The target is a type II toxin-antitoxin system RelE/ParE family toxin from bacteria.

Target sequence: MNRRRVVFSPEAQADLLDLYEWIADAASPETAMAYIARVEQFISGFEIGAERGGRRDDVRPGLRTIGFERRLTIAFVVGEDVTILRVFYGGRNWEGALGSH

Starting nanobody, numbered sequentially along its chain: QVQLVESGGGLVQAGDSLRLACAASGITASIITMGWFRQAPGKEREYIARINWSDGSTYYADSVKGRYTISRDNAKNTAYLQMNSLKPEDTANYYCAATILPLLADTEENYFYWGQGTQVTVSS

In silico complex, binder last:
């Protein structure tokens, strides 16, 4: 069974910090921390089963996306590492952010 | 804005002890995991220890286990690395770093914030 490191891009790190701040302001720091912990637990599972989600090579070669709790779209690629490219909230136009229409 | 500043480095002799400090500012959440890394001349940076701010749990690399102790002082937003029984092989630039990803905190690339480092030199 192949294990891969899961690595967040600088942009995905910023996305997570923004998400934390938004939830902390809207609800509480405790609620934000609990949500980020669930997101991390979900993404850490990619170490063993990274070939998941939908392929979107039409947006960017190698791109995969997967939804989390119908709130987030996690954009990632699978190579020697699993690289988390972005973490988008809600219905934001992630396709424009990652590539051409 | 989060800033990390290391202090406490210096020149010591083999067998000595030294305590490094990492003062954090701009951190208001208990979600931070603080890590310590070191880079010896000509070598890649090495992960050596971490402490989870929320529950105080710690982890150590085998190369330093039993000789180094990481701790925190939440009132000062400061993490400490106590280094005992120092050897010339411990000579390195020591960096503190922070992440909000405790489950992925053994991977250098997942640390969001980095200090500029403090030099520790251990002579024989």
């Amino acid at each position: 069974m192949n294990r891969r490191r899961v690595v967040f891009s600088p942009e995905a790190q910023a996305d997570l910090l923004d998400l934390y701040e938004w939830i902390a302001d809207a609800a509480s720091p405790e609620t934000a921390m609990a949500y980020i912990a669930r997101v991390e637990q979900f993404i850490s599972g990619f170490e063993i089963g990274a070939e998941r989600g939908g392929r979107r090579d039409d947006v960017r070669p190698g791109l995969r996306t997967i939804g989390f709790e119908r709130r987030l779209t996690i954009a990632f690629v699978v190579g020697e590492d699993v690289t988390i490219l972005r973490v988008f909230y809600g219905g934001r136009n992630w396709e424009g952010a990652l590539g051409s229409h | 804005q989060v800033q990390l500043v290391e202090s406490g480095g210096g020149l010591v002799q083999a067998g000595d002890s030294l305590r490094l400090a990492c003062a954090a500012s701009g951190i208001t959440a208990s979600i931070i995991t603080m890590g310590w890394f070191r880079q010896a001349p000509g070598k890649e940076r090495e992960y050596i220890a971490r402490i989870n701010w929320s529950d105080g749990s710690t982890y150590y690399a085998d190369s330093v286990k039993g000789r180094y102790t990481i701790s925190r002082d939440n009132a000062k937003n400061t993490a400490y690395l106590q280094m005992n029984s120092l050897k010339p092989e411990d000579t390195a630039n020591y960096y503190c770093a922070a992440t909000i990803l405790p489950l992925l905190a053994d991977t250098e690339e997942n640390y969001f914030y980095w200090g500029q480092g403090t030099q520790v030199t251990v002579s024989s």

All structures and effects on binding described here are computed, reflecting a prediction model's judgment of the interface rather than any measurement.

## Trial 1: Positions 104 and 113

With Leu104Pro + Tyr113Val, the binder is predicted to rank far below the parent sequence, here the starting nanobody. In the binder's CDR3 loop, Leu104 rests against target Val6, Phe8, Glu40 and Ser44 and makes a backbone hydrogen bond to Glu40, while Tyr113 touches target Leu17. The variant cannot be placed reliably on the target. Proline lacks a backbone NH and could break that bond, although the loss of the tyrosine may also contribute.

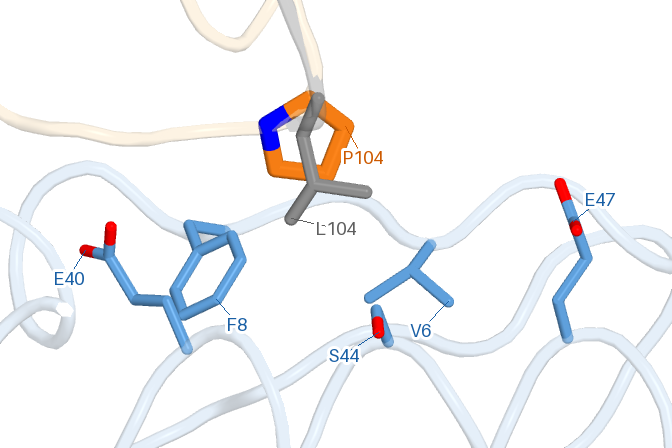
Leu104Pro beside target Val6, Phe8, Glu40 and Ser44, with the old side chain gray, the new one orange and target residues blue. The close-ups each come from a single predicted structure, whose polar contacts are dashed; the text counts only contacts that most of the models share.

## Trial 2: Positions 100 and 102

The Ile100Leu + Pro102Met variant's predicted affinity is higher than that of the parent sequence. Binder Leu100 lies against target Leu16 and Leu17, as isoleucine does. Binder Pro102 only grazes target Glu40, whereas Met102 forms a backbone hydrogen bond to it. Removing proline frees an NH for the carboxylate, a plausible source of the gain, though neither replacement is tested alone. Both are carried forward.

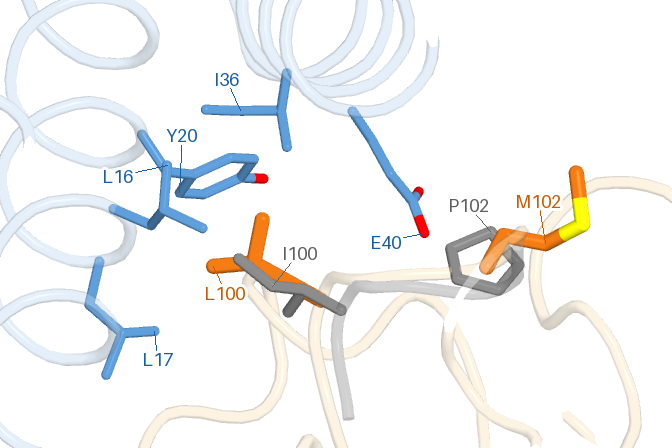
Ile100Leu + Pro102Met with target Leu16, Leu17 and Glu40.

## Trial 3: Positions 102 and 110

Summary for Met102Asp + Asn110Leu: a large predicted setback. In the parent sequence, Met102 bonds through its backbone to target Glu40, and Asn110 hydrogen-bonds to the backbone of target Val6 and Phe8. No dependable binding arrangement emerges for the variant. Either replacement could be responsible: aspartate brings a negative charge near Glu40, and a leucine side chain cannot make asparagine's hydrogen bonds.

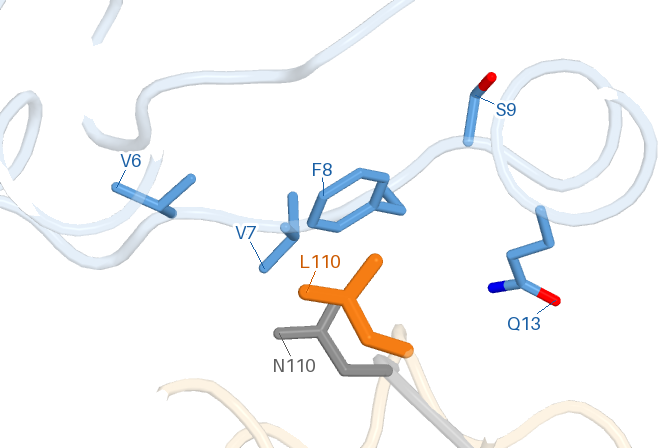
Asn110Leu laid onto the earlier design's pose, near target Val6, Val7 and Phe8.

## Trial 4: Positions 29 and 109

If you make Ala29Ile + Glu109Ala in this binder, predicted binding stays about level. In CDR1, position 29 trades a backbone hydrogen bond to target Tyr20 for packing against Leu17 and Tyr20. Binder Ala109 loses the salt bridge to target Arg5 but keeps the Val7 contact and the backbone bond to Gln13. The salt bridge may be dispensable, or the new packing may offset its loss. The parent sequence stays.

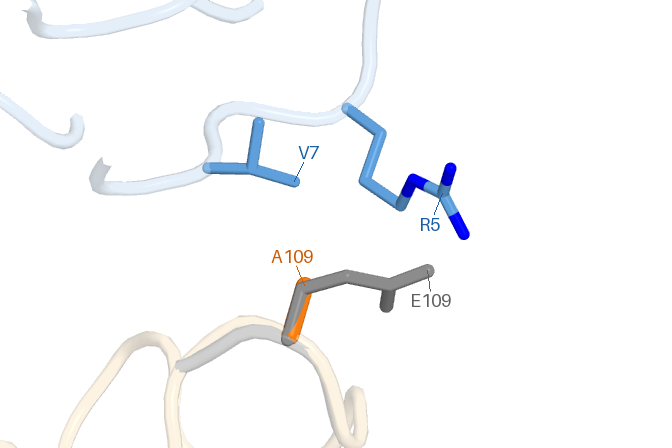
Glu109Ala beside target Arg5 and Val7.

## Trial 5: Positions 111 and 112

With Tyr111Thr + Phe112Ile, the binder is expected to rank far below the parent sequence. Binder Tyr111 only brushes target Gln13, while Phe112 covers Gln13 and Leu17. Both rings give way to smaller, beta-branched side chains, which might alter the loop's shape. The variant's placement is too uncertain for contacts to explain the drop.

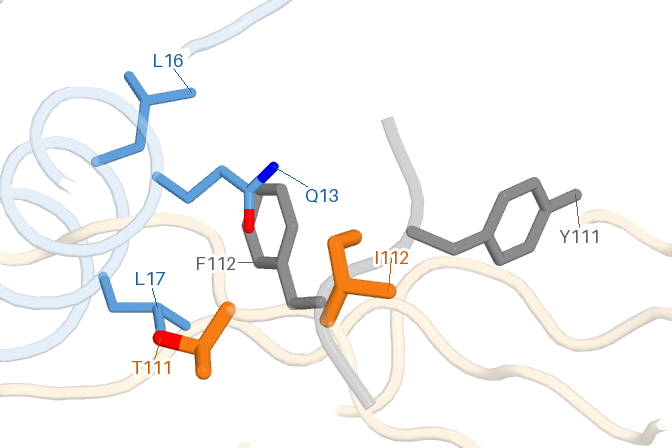
Tyr111Thr + Phe112Ile laid onto the earlier design's pose, with target Gln13, Leu16 and Leu17.

## Trial 6: Positions 101, 102, 104 and 112

The modelled affinity of Leu101Val + Met102Leu + Leu104Phe + Phe112Ser is far lower than that of the parent sequence. Binder Val101 keeps target Phe8 but exchanges Glu40 for Gln13. Binder Ser112 hydrogen-bonds to Gln13 and gives up Leu17, while binder Glu109 loses its own bond to Gln13. Leu102 adds contacts with target Met33 and Ala37, and Phe104 with target Phe8 and Ile43. Touching additional residues evidently need not mean a better fit.

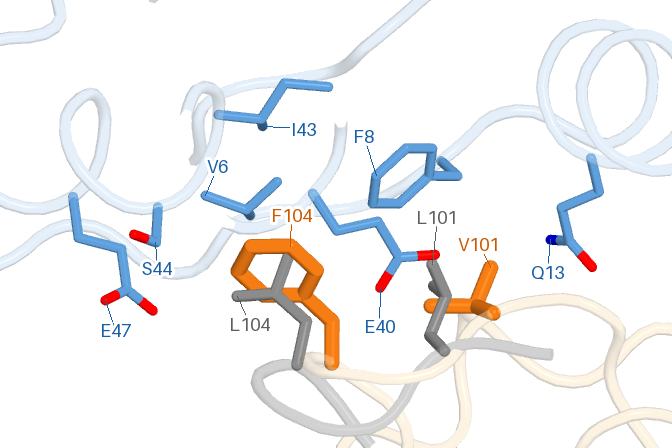
Leu101Val + Leu104Phe among target Val6, Phe8, Gln13, Glu40 and Ile43.

## Trial 7: Positions 30 and 107

Summary for Ser30Gln + Thr107Ile: a predicted improvement. Binder Ser30 touches target Tyr20, whereas the longer Gln30 lies against Leu17 and hydrogen-bonds to Glu21. Binder position 107 contacts target Arg5 before and after, and isoleucine may better suit the nonpolar stretch of that arginine's side chain. Either effect could help, and both replacements enter the parent sequence.

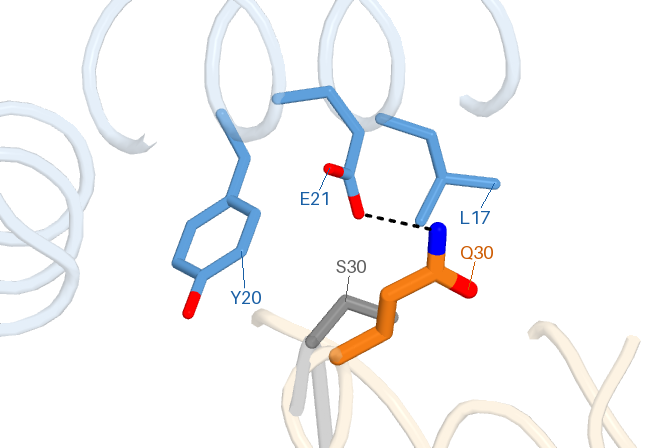
Ser30Gln with target Leu17, Tyr20 and Glu21.

## Trial 8: Positions 29 and 113

If you make Ala29Lys + Tyr113Thr, computed binding hardly moves. Binder Lys29 preserves the hydrogen bond to target Tyr20, which uses the binder's backbone. Thr113 gives up tyrosine's faint contact with target Leu17, and binder Phe112 slips off target Gln13. Neither replaced side chain appears essential here, and the parent sequence is retained.

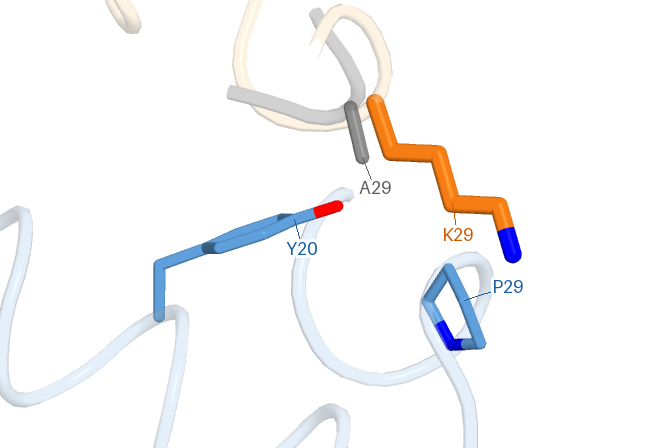
Ala29Lys near target Tyr20 and Pro29.

## Trial 9: Positions 52 and 112

With Asn52Leu + Phe112Arg, the binder is predicted to rank alongside the parent sequence. Position 52, in CDR2, has no consistent target contact with either residue. Binder Arg112 keeps target Leu17 and exchanges Gln13 for Ala14, while binder Met102 gains target Ala37. Arginine's methylene groups may stand in for the ring, suggesting that position 112 need not be aromatic. Neither replacement is kept.

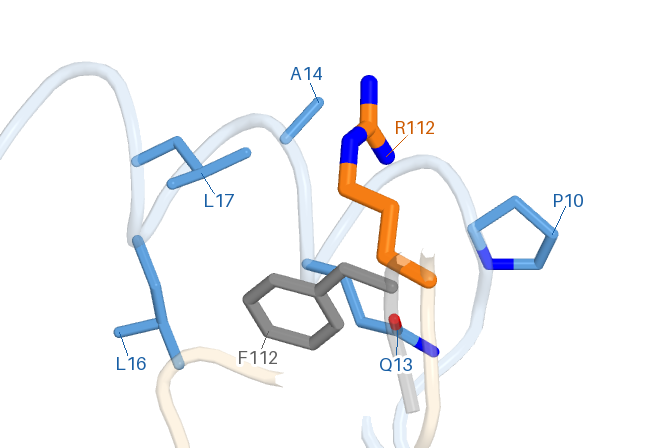
Phe112Arg beside target Gln13, Ala14 and Leu17.

## Trial 10: Positions 32, 53, 106 and 112

The Ile32Phe + Trp53Arg + Asp106Thr + Phe112Leu variant's computed affinity is higher than that of the parent sequence. Where binder Trp53 has no lasting contact, Arg53 hydrogen-bonds to the backbone of target Met33 and leans on Ile36, a suitable role for a long side chain tipped with donors. Binder Leu112 leaves target Leu17 but stays against Gln13, adding a backbone bond to it. Position 106 remains off the interface.

CDR1 also rearranges. Position 32 leaves target Met33 and only skims Leu17, binder Ile31 settles against target Tyr20 and Met33, and binder Ala29 and Gln30 lose their hydrogen bonds, along with Gln30's contact with Leu17. The gains apparently outweigh the losses, though no single replacement can be credited. All four are carried forward.

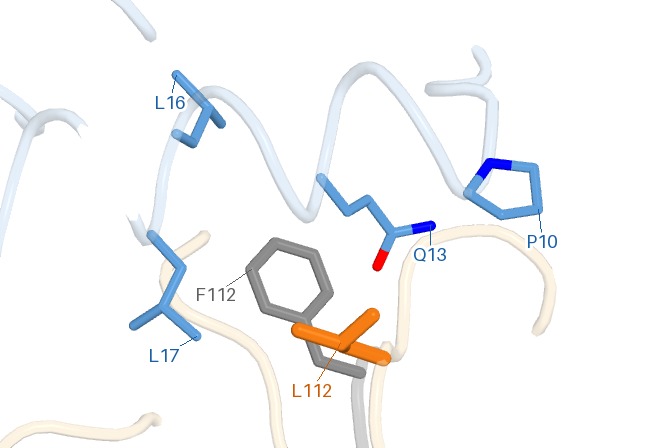
Phe112Leu with target Pro10, Gln13, Leu16 and Leu17.

## Trial 11: Positions 32, 53, 54 and 100

Summary for Phe32Leu + Arg53Trp + Ser54Ile + Leu100Pro: a predicted setback. Among several new contacts, binder Leu32 reaches target Tyr20 and Ile36, Ile54 meets target Met33, and Pro100 adds target Gln13 to Leu16 and Leu17. However, Trp53 loses arginine's hold on Met33 and Ile36, and binder Ile31 leaves Tyr20 and Met33. Those losses, or proline's constraint on CDR3, may cost more than the new packing provides.

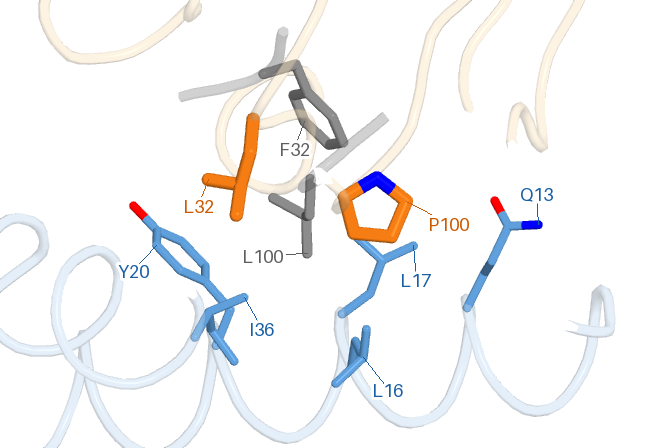
Phe32Leu + Leu100Pro among target Gln13, Leu16, Leu17, Tyr20 and Ile36.

## Trial 12: Positions 101 and 107

If you make Leu101Lys + Ile107Leu, predicted binding falls sharply. Binder Lys101 retains target Phe8 and Glu40 and adds a hydrogen bond to Gln13, while Leu107 still touches target Arg5. Binder Leu104 gains some packing, but binder Arg53 loses its bond to target Met33 and its contact with Ile36. One possible cost is stripping water from a charged lysine in a site that accommodates nonpolar leucine.

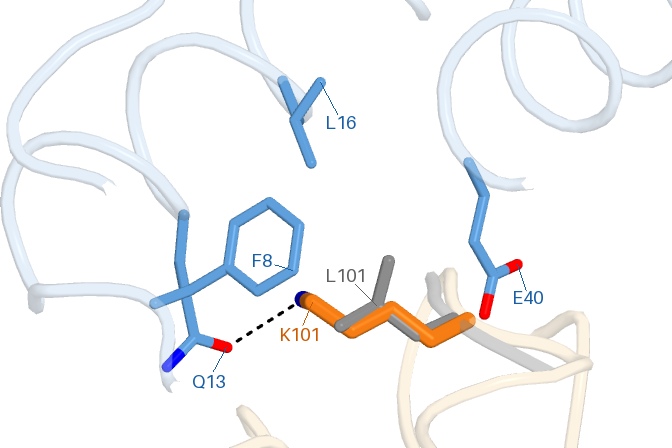
Leu101Lys with target Phe8, Gln13, Leu16 and Glu40.

## Trial 13: Positions 101 and 107 again

With Leu101Ile + Ile107Glu, the binder is expected to rank below the parent sequence. Binder Ile101 keeps target Phe8 and Glu40, and Glu107 adds a salt bridge to its contact with target Arg5. Yet binder Arg53 again loses its bond to target Met33, and binder Leu104 stops packing against Glu40. Position 101 may be sensitive even to branching, and the new charge pair is not enough to preserve the ranking.

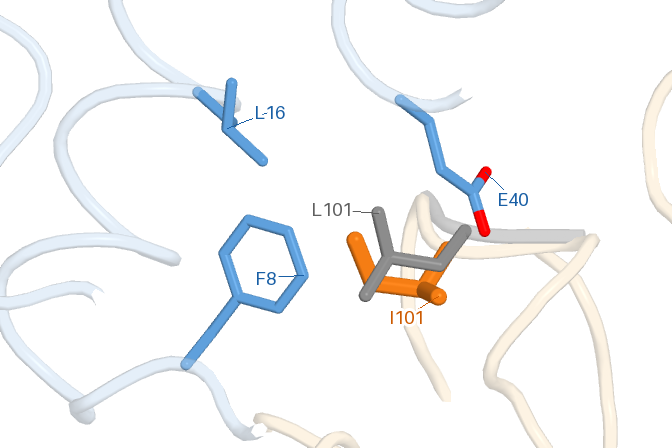
Leu101Ile beside target Phe8, Leu16 and Glu40.

## Trial 14: Positions 53 and 103

The modelled affinity of Arg53Met + Leu103Trp is about the same as that of the parent sequence. Binder Trp103 keeps its backbone bond and packing with target Glu40 but loses Gln41, and Met53 makes none of arginine's contacts. Binder Leu104 gains target Phe8, while Glu109 leaves target Val7. The Arg53 contacts therefore seem either modest in value or open to compensation. The parent sequence stays.

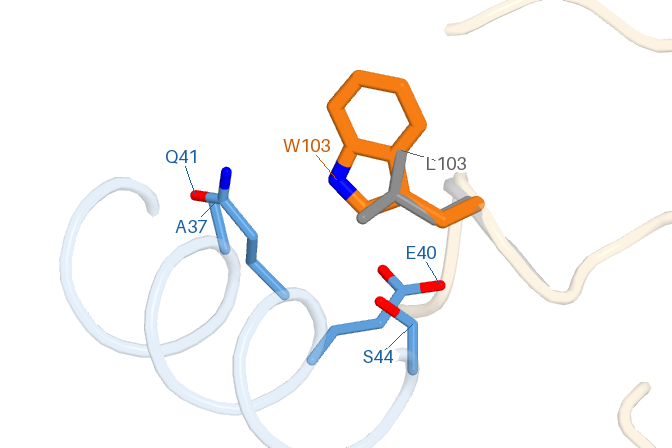
Leu103Trp near target Ala37, Glu40, Gln41 and Ser44.

## Trial 15: Positions 32 and 53

Summary for Phe32Gln + Arg53Tyr: a computed setback. Binder position 32 moves from grazing target Leu17 to resting on Met33, and Tyr53 loses arginine's contacts. Binder Gln30 and Leu104 gain packing, but Ile31 leaves target Tyr20 and Met33, and Leu100 leaves target Leu17. Because trial 14 tolerates losing Arg53, these indirect nonpolar losses may be the better explanation.

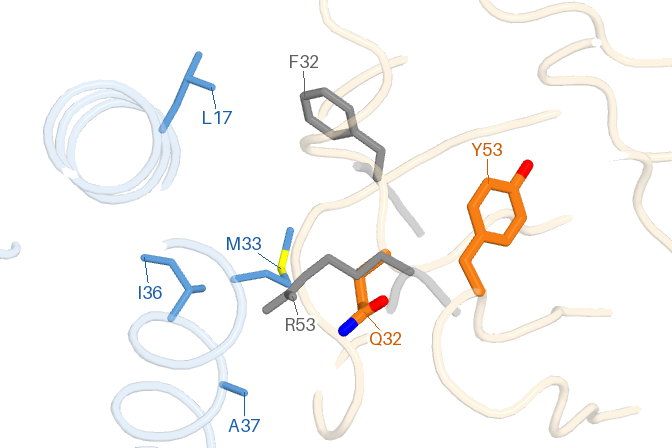
Phe32Gln + Arg53Tyr with target Leu17, Met33, Ile36 and Ala37.

## Trial 16: Positions 54 and 101

If you make Ser54Val + Leu101Trp, binding is predicted to drop steeply. Binder Val54 sits more firmly on target Met33 than serine does, and Trp101 adds target Leu16 to Phe8 and Glu40. Despite further new contacts, binder Ile31 loses target Tyr20 and Met33, and binder Arg53 loses its hydrogen bond. The bulky indole may shift the loops, or valine may crowd its neighbors around Met33.

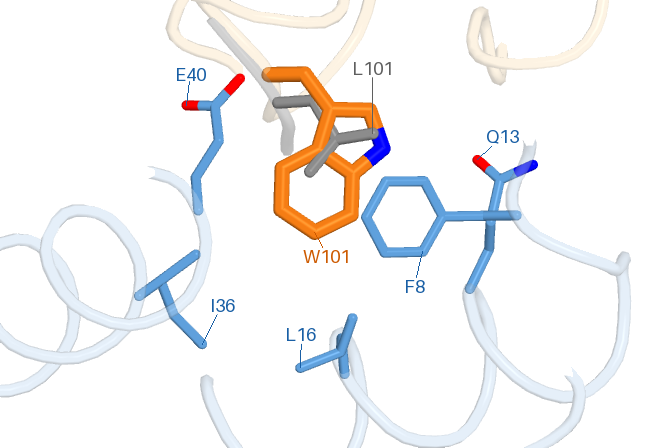
Leu101Trp among target Phe8, Leu16, Ile36 and Glu40.

## Trial 17: Positions 31, 53, 107 and 110

With Ile31Asn + Arg53Phe + Ile107Lys + Asn110Leu, the binder is predicted to rank far below the parent sequence. It also sits differently on the target. Binder Asn31 and Phe53 lose the contacts around target Met33, and Lys107 leaves target Arg5, perhaps through charge repulsion, to graze Gln13. Binder Leu110 lies against target Leu17 and Tyr20 instead of bonding to Val6 and Phe8. Together with trial 3, this suggests that Asn110 helps fix the binder's orientation.

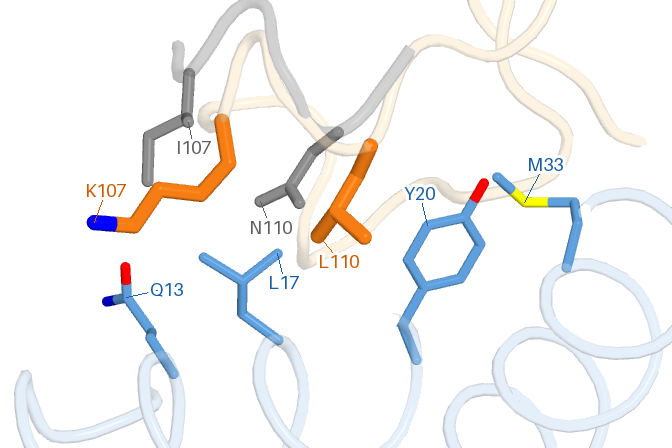
Ile107Lys + Asn110Leu, with the old binder laid onto the new pose, near target Gln13, Leu17 and Tyr20.

## Trial 18: Positions 100, 101, 103 and 113

The expected affinity of Leu100Tyr + Leu101Asn + Leu103Asp + Tyr113Arg is far lower than that of the parent sequence. The replaced leucines cover target Phe8, Leu16, Leu17, Glu40 and Gln41, while binder Tyr113 scarcely reaches Leu17. The variant yields no trustworthy complex, so its contacts are unknown. Lost nonpolar packing and repulsion between binder Asp103 and target Glu40 are both plausible causes.

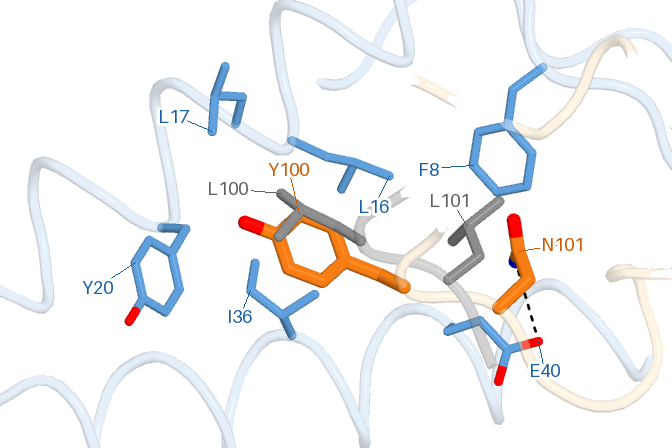
Leu100Tyr + Leu101Asn with target Phe8, Leu16, Leu17 and Glu40.

## The resulting design

The best design overall comes from trial 10 and is predicted to bind far better than the starting nanobody, with a confidently modelled interface. It carries Ser30Gln + Ile32Phe + Trp53Arg + Ile100Leu + Pro102Met + Asp106Thr + Thr107Ile + Phe112Leu.

Final sequence: QVQLVESGGGLVQAGDSLRLACAASGITAQIFTMGWFRQAPGKEREYIARINRSDGSTYYADSVKGRYTISRDNAKNTAYLQMNSLKPEDTANYYCAATLLMLLATIEENYLYWGQGTQVTVSS

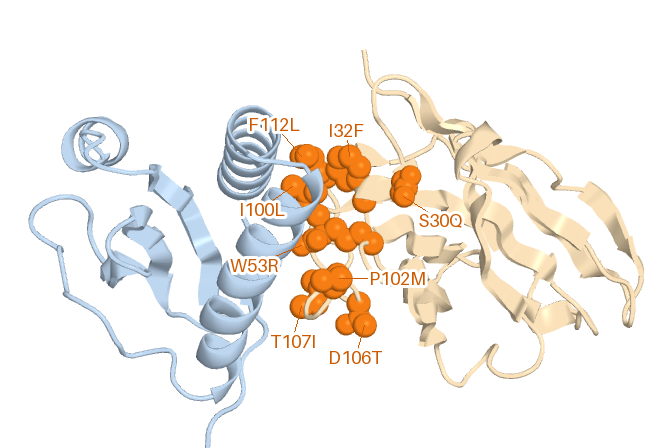
The final complex, with the target pale blue, the binder pale orange and side chains that differ from the start as orange spheres.

## What this target wants

Since every trial combines replacements, preferences at individual positions are inferences. The predictions favor a nonpolar CDR3 stretch, with binder Leu100 on target Leu16 and Leu17, Leu101 on target Phe8 and Glu40, and Leu104 on target Val6, Glu40 and Ser44. The backbone of binder positions 102 to 104 hydrogen-bonds to Glu40. Further along, binder Asn110 offers its amide to the target backbone at Val6 and Phe8, Ile107 and Glu109 meet target Arg5, and the backbones of Glu109 and Leu112 bond to target Gln13.

Outside CDR3, the predictions favor nonpolar Ile31 against target Tyr20 and Met33, with Arg53 reaching target Met33 and Ile36. Binder positions 29, 53, 103, 109, 112 and 113 each accept at least one quite different side chain without a net predicted loss.

The predictions argue against replacing Leu101, since every variant that does so ranks lower, whether the new residue is smaller, larger, polar or just differently branched. They also disfavor leucine in place of Asn110, proline or aspartate in the stretch facing target Glu40, and added contacts that come at the expense of binder Ile31's packing.